Student: The target is a HutD-family protein from Bacteroidota: MKTHILTPQNFQTSQWSGGTTTQLYISPEGATLANRDFKLRISIAKVETSESSFTSLPGVNRKLMILEGEITITHEGHYSKHLKPFDVDTFKGDWKTNSKGTCTDFNVMTTGEQQNEMYYLAMGAAMNYKLKPKSTCKDLFIYATSGNCTLRMLGENHFFHKGDLMVIEDFTIPSISISSPKAFGIVVLEV

The starting minibinder is: DKSSYIIVEFPNFELIIPKDISKEDYEQFVKSILHNMKNFGYSDEQIKKMKDYLEEVYKEILKK

The predicted pose of the binder on its target:
């Protein structure tokens, strides 16, 4: 089991015509979006234009969670959906997808047959959460959307802050504890 | 009372809720859970049952 905390100093942000995208994580090492040789890519986009068209990404499965703002996402020939903060939409990268509205969103891209689960937890001050990832979870990711968090596992404390990504590869323990002295929010991704 | 409780168990997590939790913090937690259930494809009936259950849990906390 390997544990890392990735911080904004580790991330690269790119500009595009309608906003910015910050890559938080990509695996395996050396993979890129351009080469599409990744198994997992995690990013955050700030969408500053009122209308956006998504780049077609054949062979990529996507989950998109709204962190701030709200949009209407439209998948031509499939459905249209209104997304509010912490709503998640799951779709194929080769769908013709457009959105209306501005937001900050959390993106998960996977290739192949990989399963994943993503959810948001709003946590009150002094609450202690014991996360119990599914037995099929191989890698666990925790992104702090607000506040400062203490993660406890194997008798050790790991501290991470708003904007940090906790990465636990080869996850093998039954549970971890997470808490904060103040109210906080996290995105949890089980891969 | 300053005692903490293990009140709620879910498939992916359980939580220990302090007796003095604010209504606002608990309501935000409930919203997060119901949103996750919606996104995982749970039916409106299942979501309603979970909402009602979580509201009863909160009432039990307040009575004590």
């Amino acid at each position: 089991m390997k544990t890392h905390i990735l911080t904004p100093q580790n991330f690269q942000t790119s500009q595009w015509s309608g906003g910015t995208t910050t890559q938080l994580y990509i695996s395996p090492e050396g993979a890129t979006l351009a080469n599409r040789d990744f198994k997992l890519r995690i990013s955050i986009a700030k969408v500053e234009t009122s209308e956006s068209s998504f780049t077609s990404l054949p062979g990529v499965n996507r989950k998109l969670m709204i962190l701030e703002g709200e949009i209407t996402i439209t998948h031509e020939g499939h459905y249209s959906k209104h997304l509010k903060p912490f709503d998640v939409d799951t779709f194929k990268g080769d769908w013709k997808t457009n959105s209306k509205g501005t937001c900050t969103d959390f993106n998960v891209m996977t290739t192949g047959e990989q399963q994943n689960e993503m959810y948001y937890l709003a946590m009150g001050a002094a609450m202690n959460y014991k996360l119990k990832p599914k037995s099929t979870c191989k890698d666990l990711f925790i992104y702090a959307t607000s506040g400062n968090c203490t993660l406890r596992m194997l008798g050790e404390n790991h501290f991470f802050h708003k904007g940090d990504l906790m990465v636990i590869e080869d996850f093998t323990i039954p549970s971890i504890s997470i808490s904060s002295p103040k109210a906080f929010g996290i995105v949890v991704l089980e891969v | 009372d300053k005692s903490s409780y293990i009140i709620v168990e879910f498939p992916n997590f359980e939580l220990i809720i302090p007796k003095d939790i604010s209504k606002e913090d608990y309501e935000q937690f409930v919203k997060s859970i119901l949103h996750n259930m919606k996104n995982f494809g749970y039916s409106d009936e299942q979501i309603k049952k979970m909402k009602d259950y979580l509201e009863e849990v909160y009432k039990e906390i307040l009575k004590k």

Tutor: All structures and binding effects here are model predictions, not experimental findings.

Student: What does the binder swap Q28E do?

Tutor: Predicted binding is essentially unchanged. In the binder's helix, Q28 rests against target A122, while E28 has no lasting contact, so that touch seems dispensable. The starting design remains the parent, the best so far.

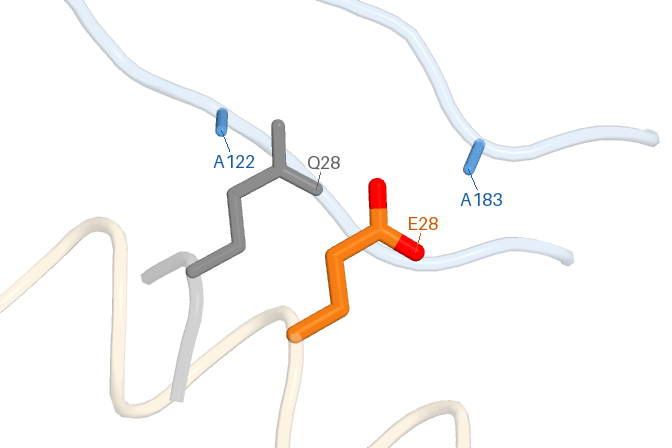
Q28E near target A122 and A183, with the old side chain gray, the new one orange and target residues blue. Here and below, any dashes link polar atoms that lie close in one sampled model; the description keeps to bonds found in a majority of the models.

Student: And N39L, further along the helix?

Tutor: A large predicted gain, making this variant the parent. N39 touches target D87 and V88 and hydrogen-bonds to the V88 backbone. Leucine gives up that bond and lies against target V88 and Y119, whose nonpolar surfaces probably suit it better. Binder S32 and I33 also reach target L121, although binder E9 and N12 lose polar contacts.

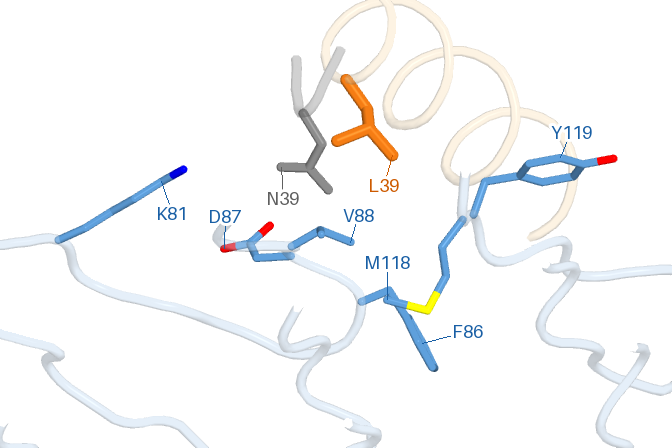
N39L with target F86, D87, V88 and Y119.

Student: What about I33T?

Tutor: It is predicted to diminish binding sharply. I33 leans on target L121 from the helix, and smaller, polar threonine probably covers that leucine poorly. The variant has no reliable placement on the target, so its own contacts are unknown.

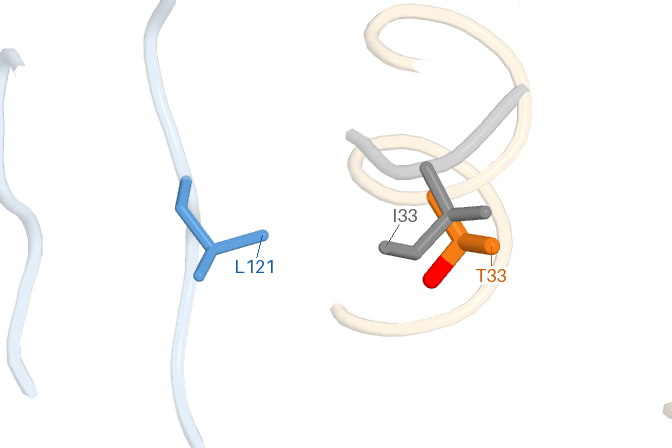
I33T beside target L121, overlaid on the parent's pose.

Student: How does E14K fare?

Tutor: A large predicted loss, with no dependable binding geometry. E14, in the binder's second strand, pairs backbones with target K130 and lies against that residue. With target K132 also nearby, another positive charge may be repelled.

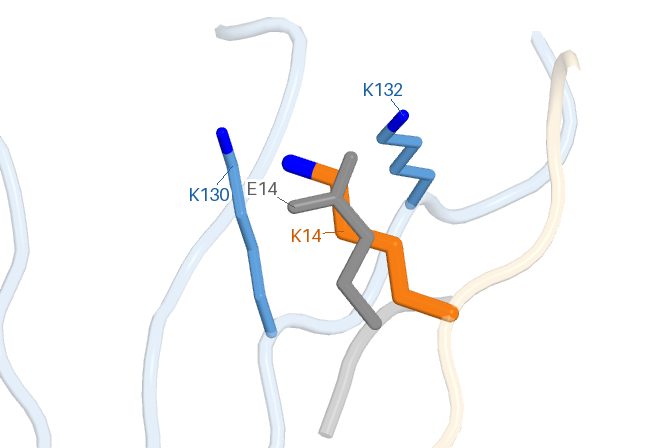
E14K with target K130 and K132, overlaid on the parent's pose.

Student: What happens with F10L+F13Y?

Tutor: Together they are predicted to diminish binding greatly, leaving the placement uncertain. F10, in the first strand, has no persistent target contact, while F13, in the second, meets target Y129. This variant cannot separate their effects.

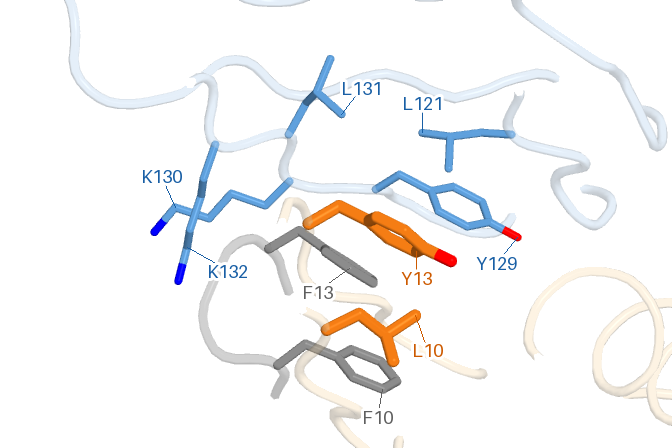
F10L+F13Y with target L121, Y129 and L131.

Student: And P18N?

Tutor: The predicted loss is large, and no convincing complex emerges. P18 sits in a binder loop against target A126 and M127. Asparagine may sacrifice both the nonpolar contact and the rigidity of proline's ring.

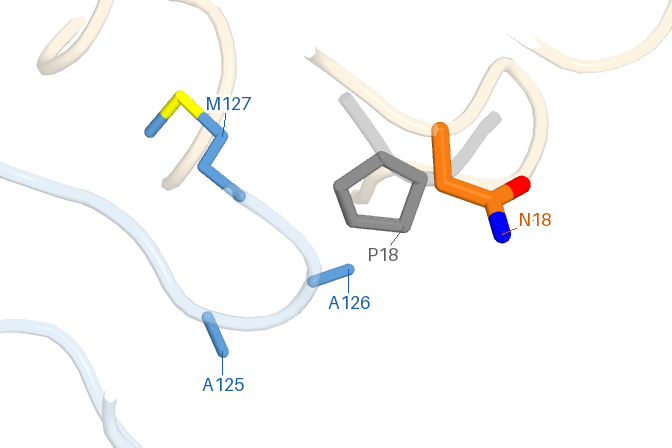
P18N near target A125, A126 and M127.

Student: What does D25N do?

Tutor: It brings a large predicted loss, with no trustworthy docking. D25, in the helix, touches target G124. The swap removes a charge while keeping nearly the same shape, and that contact doesn't explain the result.

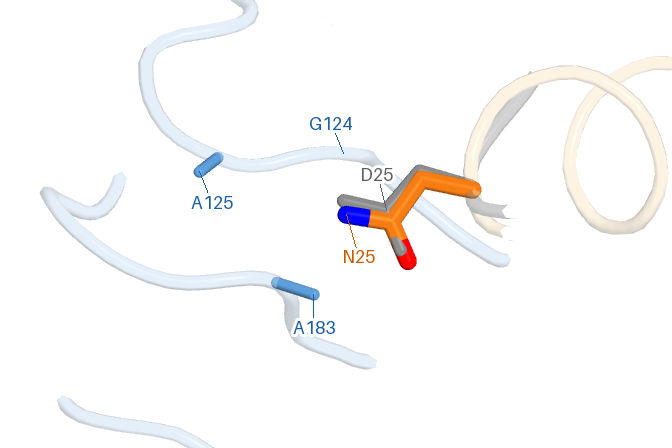
D25N near target G124 and A125, overlaid on the parent's pose.

Student: What about F13Y alone?

Tutor: On this parent, it is predicted to diminish binding heavily. F13 contacts target Y129, and tyrosine only adds a hydroxyl, but without a credible placement the cause is unclear. The earlier loss evidently does not require F10L.

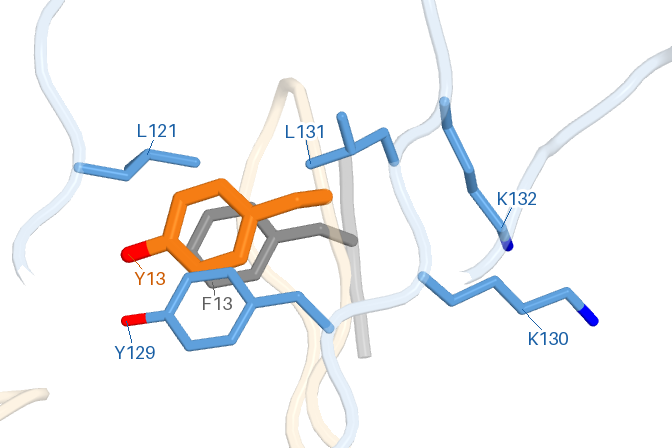
F13Y with target L121, Y129 and L131.

Student: And I17T?

Tutor: A large predicted loss, with the binder's position unresolved. I17 presses on target M127 from a loop, and methionine's greasy side chain probably favors isoleucine over polar threonine.

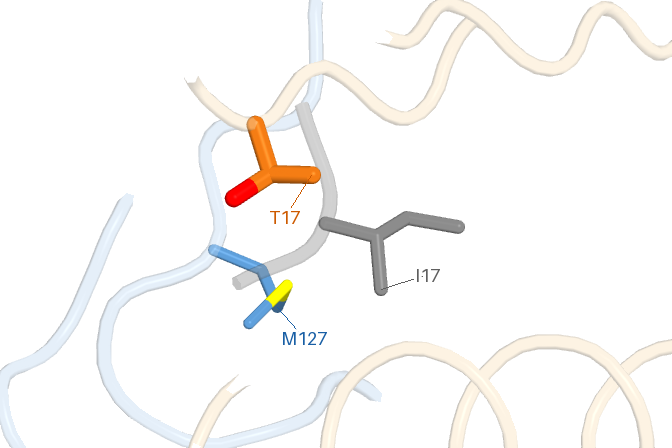
I17T beside target M127.

Student: How about F29M+S32K, both in the helix?

Tutor: The pair is predicted to diminish binding greatly and gives no reliable complex. F29 covers target L121, M123 and M127, while S32 touches target L121 and A122 and hydrogen-bonds to the A122 backbone. Losing the aromatic ring or introducing a long, charged side chain could each be responsible.

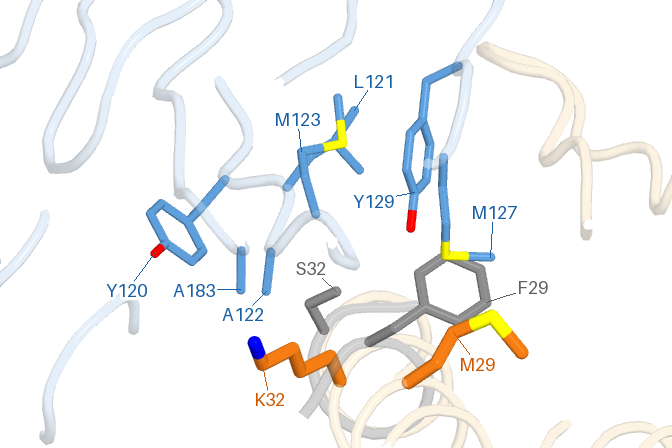
F29M+S32K with target L121, A122, M123 and M127.

Student: What comes of Q28Y+N36F?

Tutor: A large predicted loss, again without a settled placement. Q28 only grazes target A122, but N36, also in the helix, touches target Y119 and hydrogen-bonds to the Y120 backbone. Phenylalanine's side chain cannot make that bond, though either new ring might contribute to the loss.

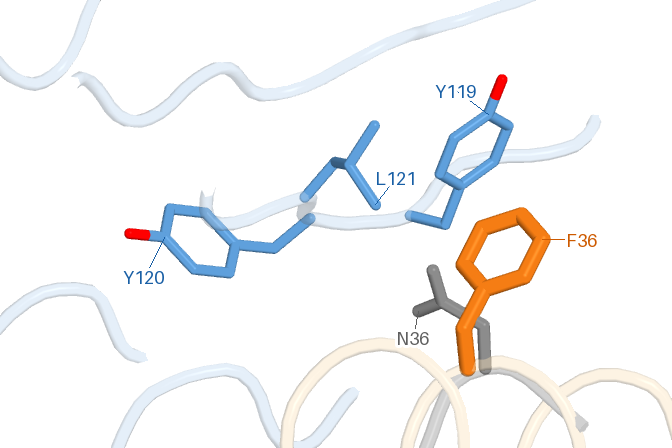
N36F with target Y119, Y120 and L121, overlaid on the parent's pose.

Student: And N12K+D25N?

Tutor: This variant is predicted to boost binding and becomes the parent. In the loop between the binder's strands, K12 keeps N12's backbone hydrogen bond with target K132, adds salt bridges to target E117 and E190, and lies along target Y119. N25 leaves target G124 and just brushes A125 and A126.

The binder also shifts: its F13 gains target L121 and L131, while its I16 loses a backbone bond to target N128. Since D25N alone fares badly, lysine's pairing with the glutamates is the likelier benefit, but N12K is never tested alone.

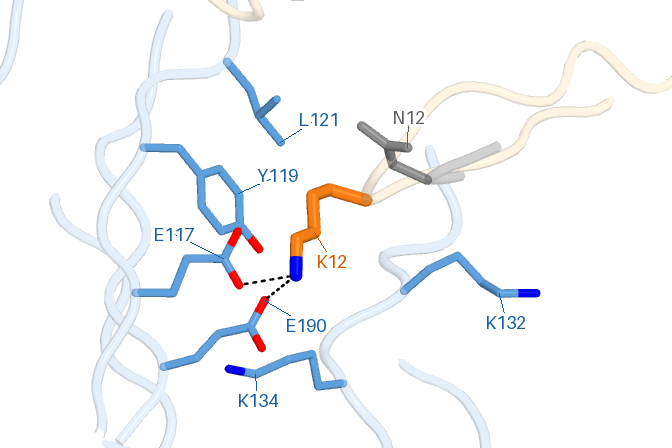
N12K with target E117, Y119, K132 and E190, the old binder overlaid on the new pose.

Student: What does I16E+S32M do?

Tutor: It gives a large predicted loss. In the second strand, I16 hardly reaches target N128, whereas E16 restores the backbone bond. S32 touches target A122 and M123, while M32 meets F86, Y120 and A122. These new contacts don't explain the loss, and neither swap is isolated.

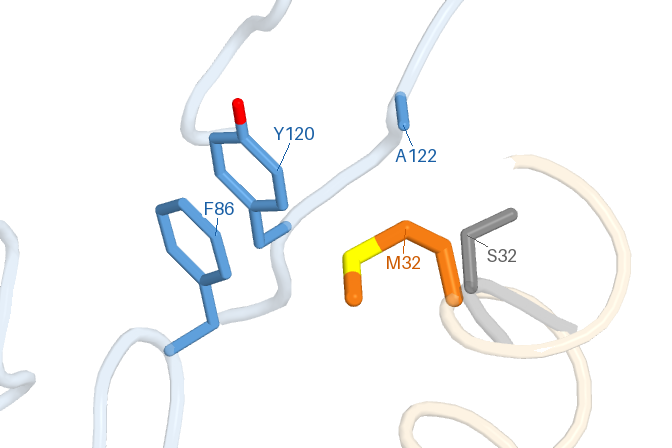
S32M with target F86, Y120 and A122, the old binder overlaid on the new pose.

Student: And S32K by itself?

Tutor: Lysine there is predicted to diminish binding steeply, although it touches target A122 and M123 just as serine does. Every variant that lengthens this side chain fares badly, suggesting that a small residue fits best.

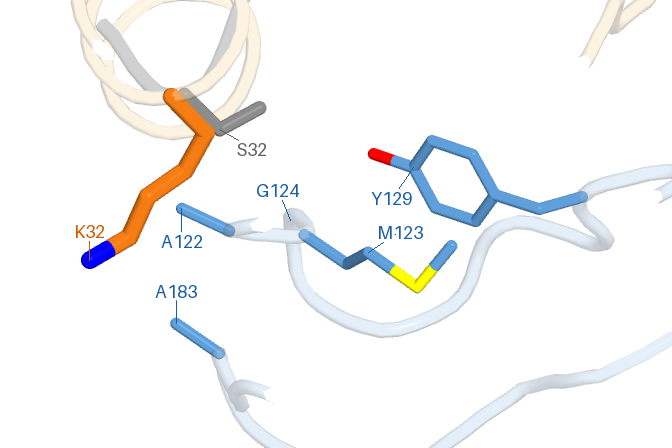
S32K with target A122 and M123.

Student: What about F13Y+N36Q?

Tutor: A predicted loss. Y13 keeps F13's contacts with target L121, Y129 and L131. N36 now touches target L121 and A122 and bonds to the A122 backbone; the longer Q36 retains that bond and adds one to the Y120 backbone. However, binder F40 loses target Y119, so the extra hydrogen bond may come at a cost in packing.

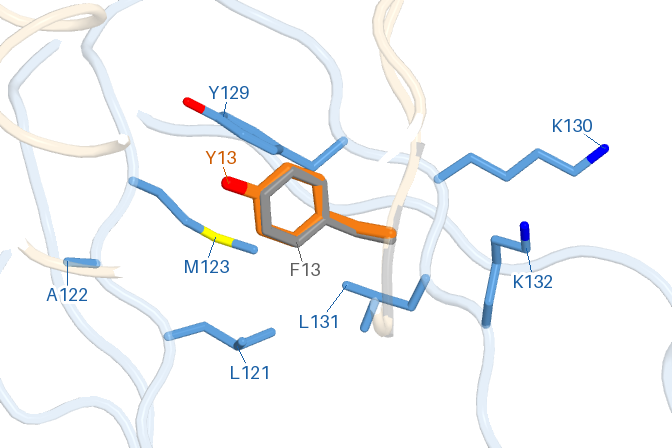
F13Y with target L121, Y129 and L131, in the variant that also carries N36Q.

Student: And F13Y+F40L?

Tutor: Here the predicted loss is large. Y13 again keeps its neighbors. In the helix, F40 spans target Y119 and L121, but the smaller L40 reaches only Y119, and binder H35 loses target F86. Thinner nonpolar coverage may outweigh new polar contacts from binder E9 and S32.

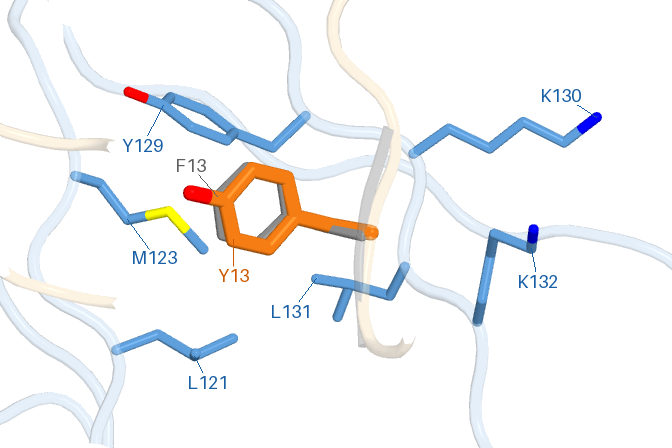
F13Y with target L121, Y129 and L131, in the variant that also carries F40L.

Student: What does F13Y alone do on this parent?

Tutor: It is predicted to boost binding and is carried forward. Y13 meets target L121, Y129 and L131, as F13 does, and binder K12 gains target L121. The contacts reveal no role for the hydroxyl, but the shifted pose may explain why this swap now helps. The result also points to N36Q and F40L as the costly swaps in their pairs.

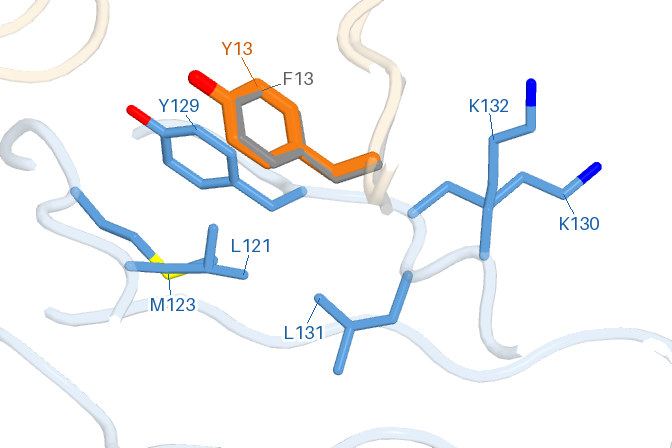
F13Y with target L121, M123, Y129 and L131.

Student: Which design is best overall?

Tutor: That last variant, N12K+F13Y+D25N+N39L, with a confidently modelled interface and a large predicted gain over the start: DKSSYIIVEFPKYELIIPKDISKENYEQFVKSILHNMKLFGYSDEQIKKMKDYLEEVYKEILKK

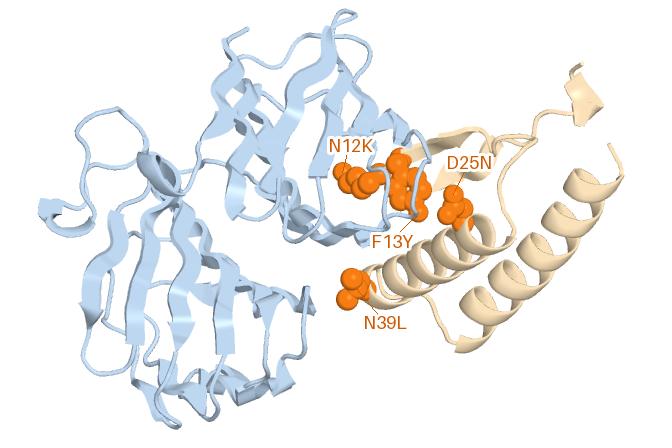
The final complex, with the target pale blue, the binder pale orange and the changed side chains as orange spheres.

Student: So what does this target want from a binder?

Tutor: The predictions favor a strand paired with the backbone at target K130 and K132. On the binder, they favor lysine at 12 facing target E117 and E190, glutamate at 14 beside the target lysines, and an aromatic at 13, with tyrosine preferred only once N12K+D25N is present.

They also favor nonpolar coverage: binder L15, I17, I21 and F29 around target M127, L39 against target F86 and Y120, and F40 across target Y119 and L121. Small polar residues suit binder positions 32 and 36, beside target A122.

They argue against lengthening those small side chains, putting a positive charge at 14, shrinking F40, and replacing I17, P18 or I33 with polar residues.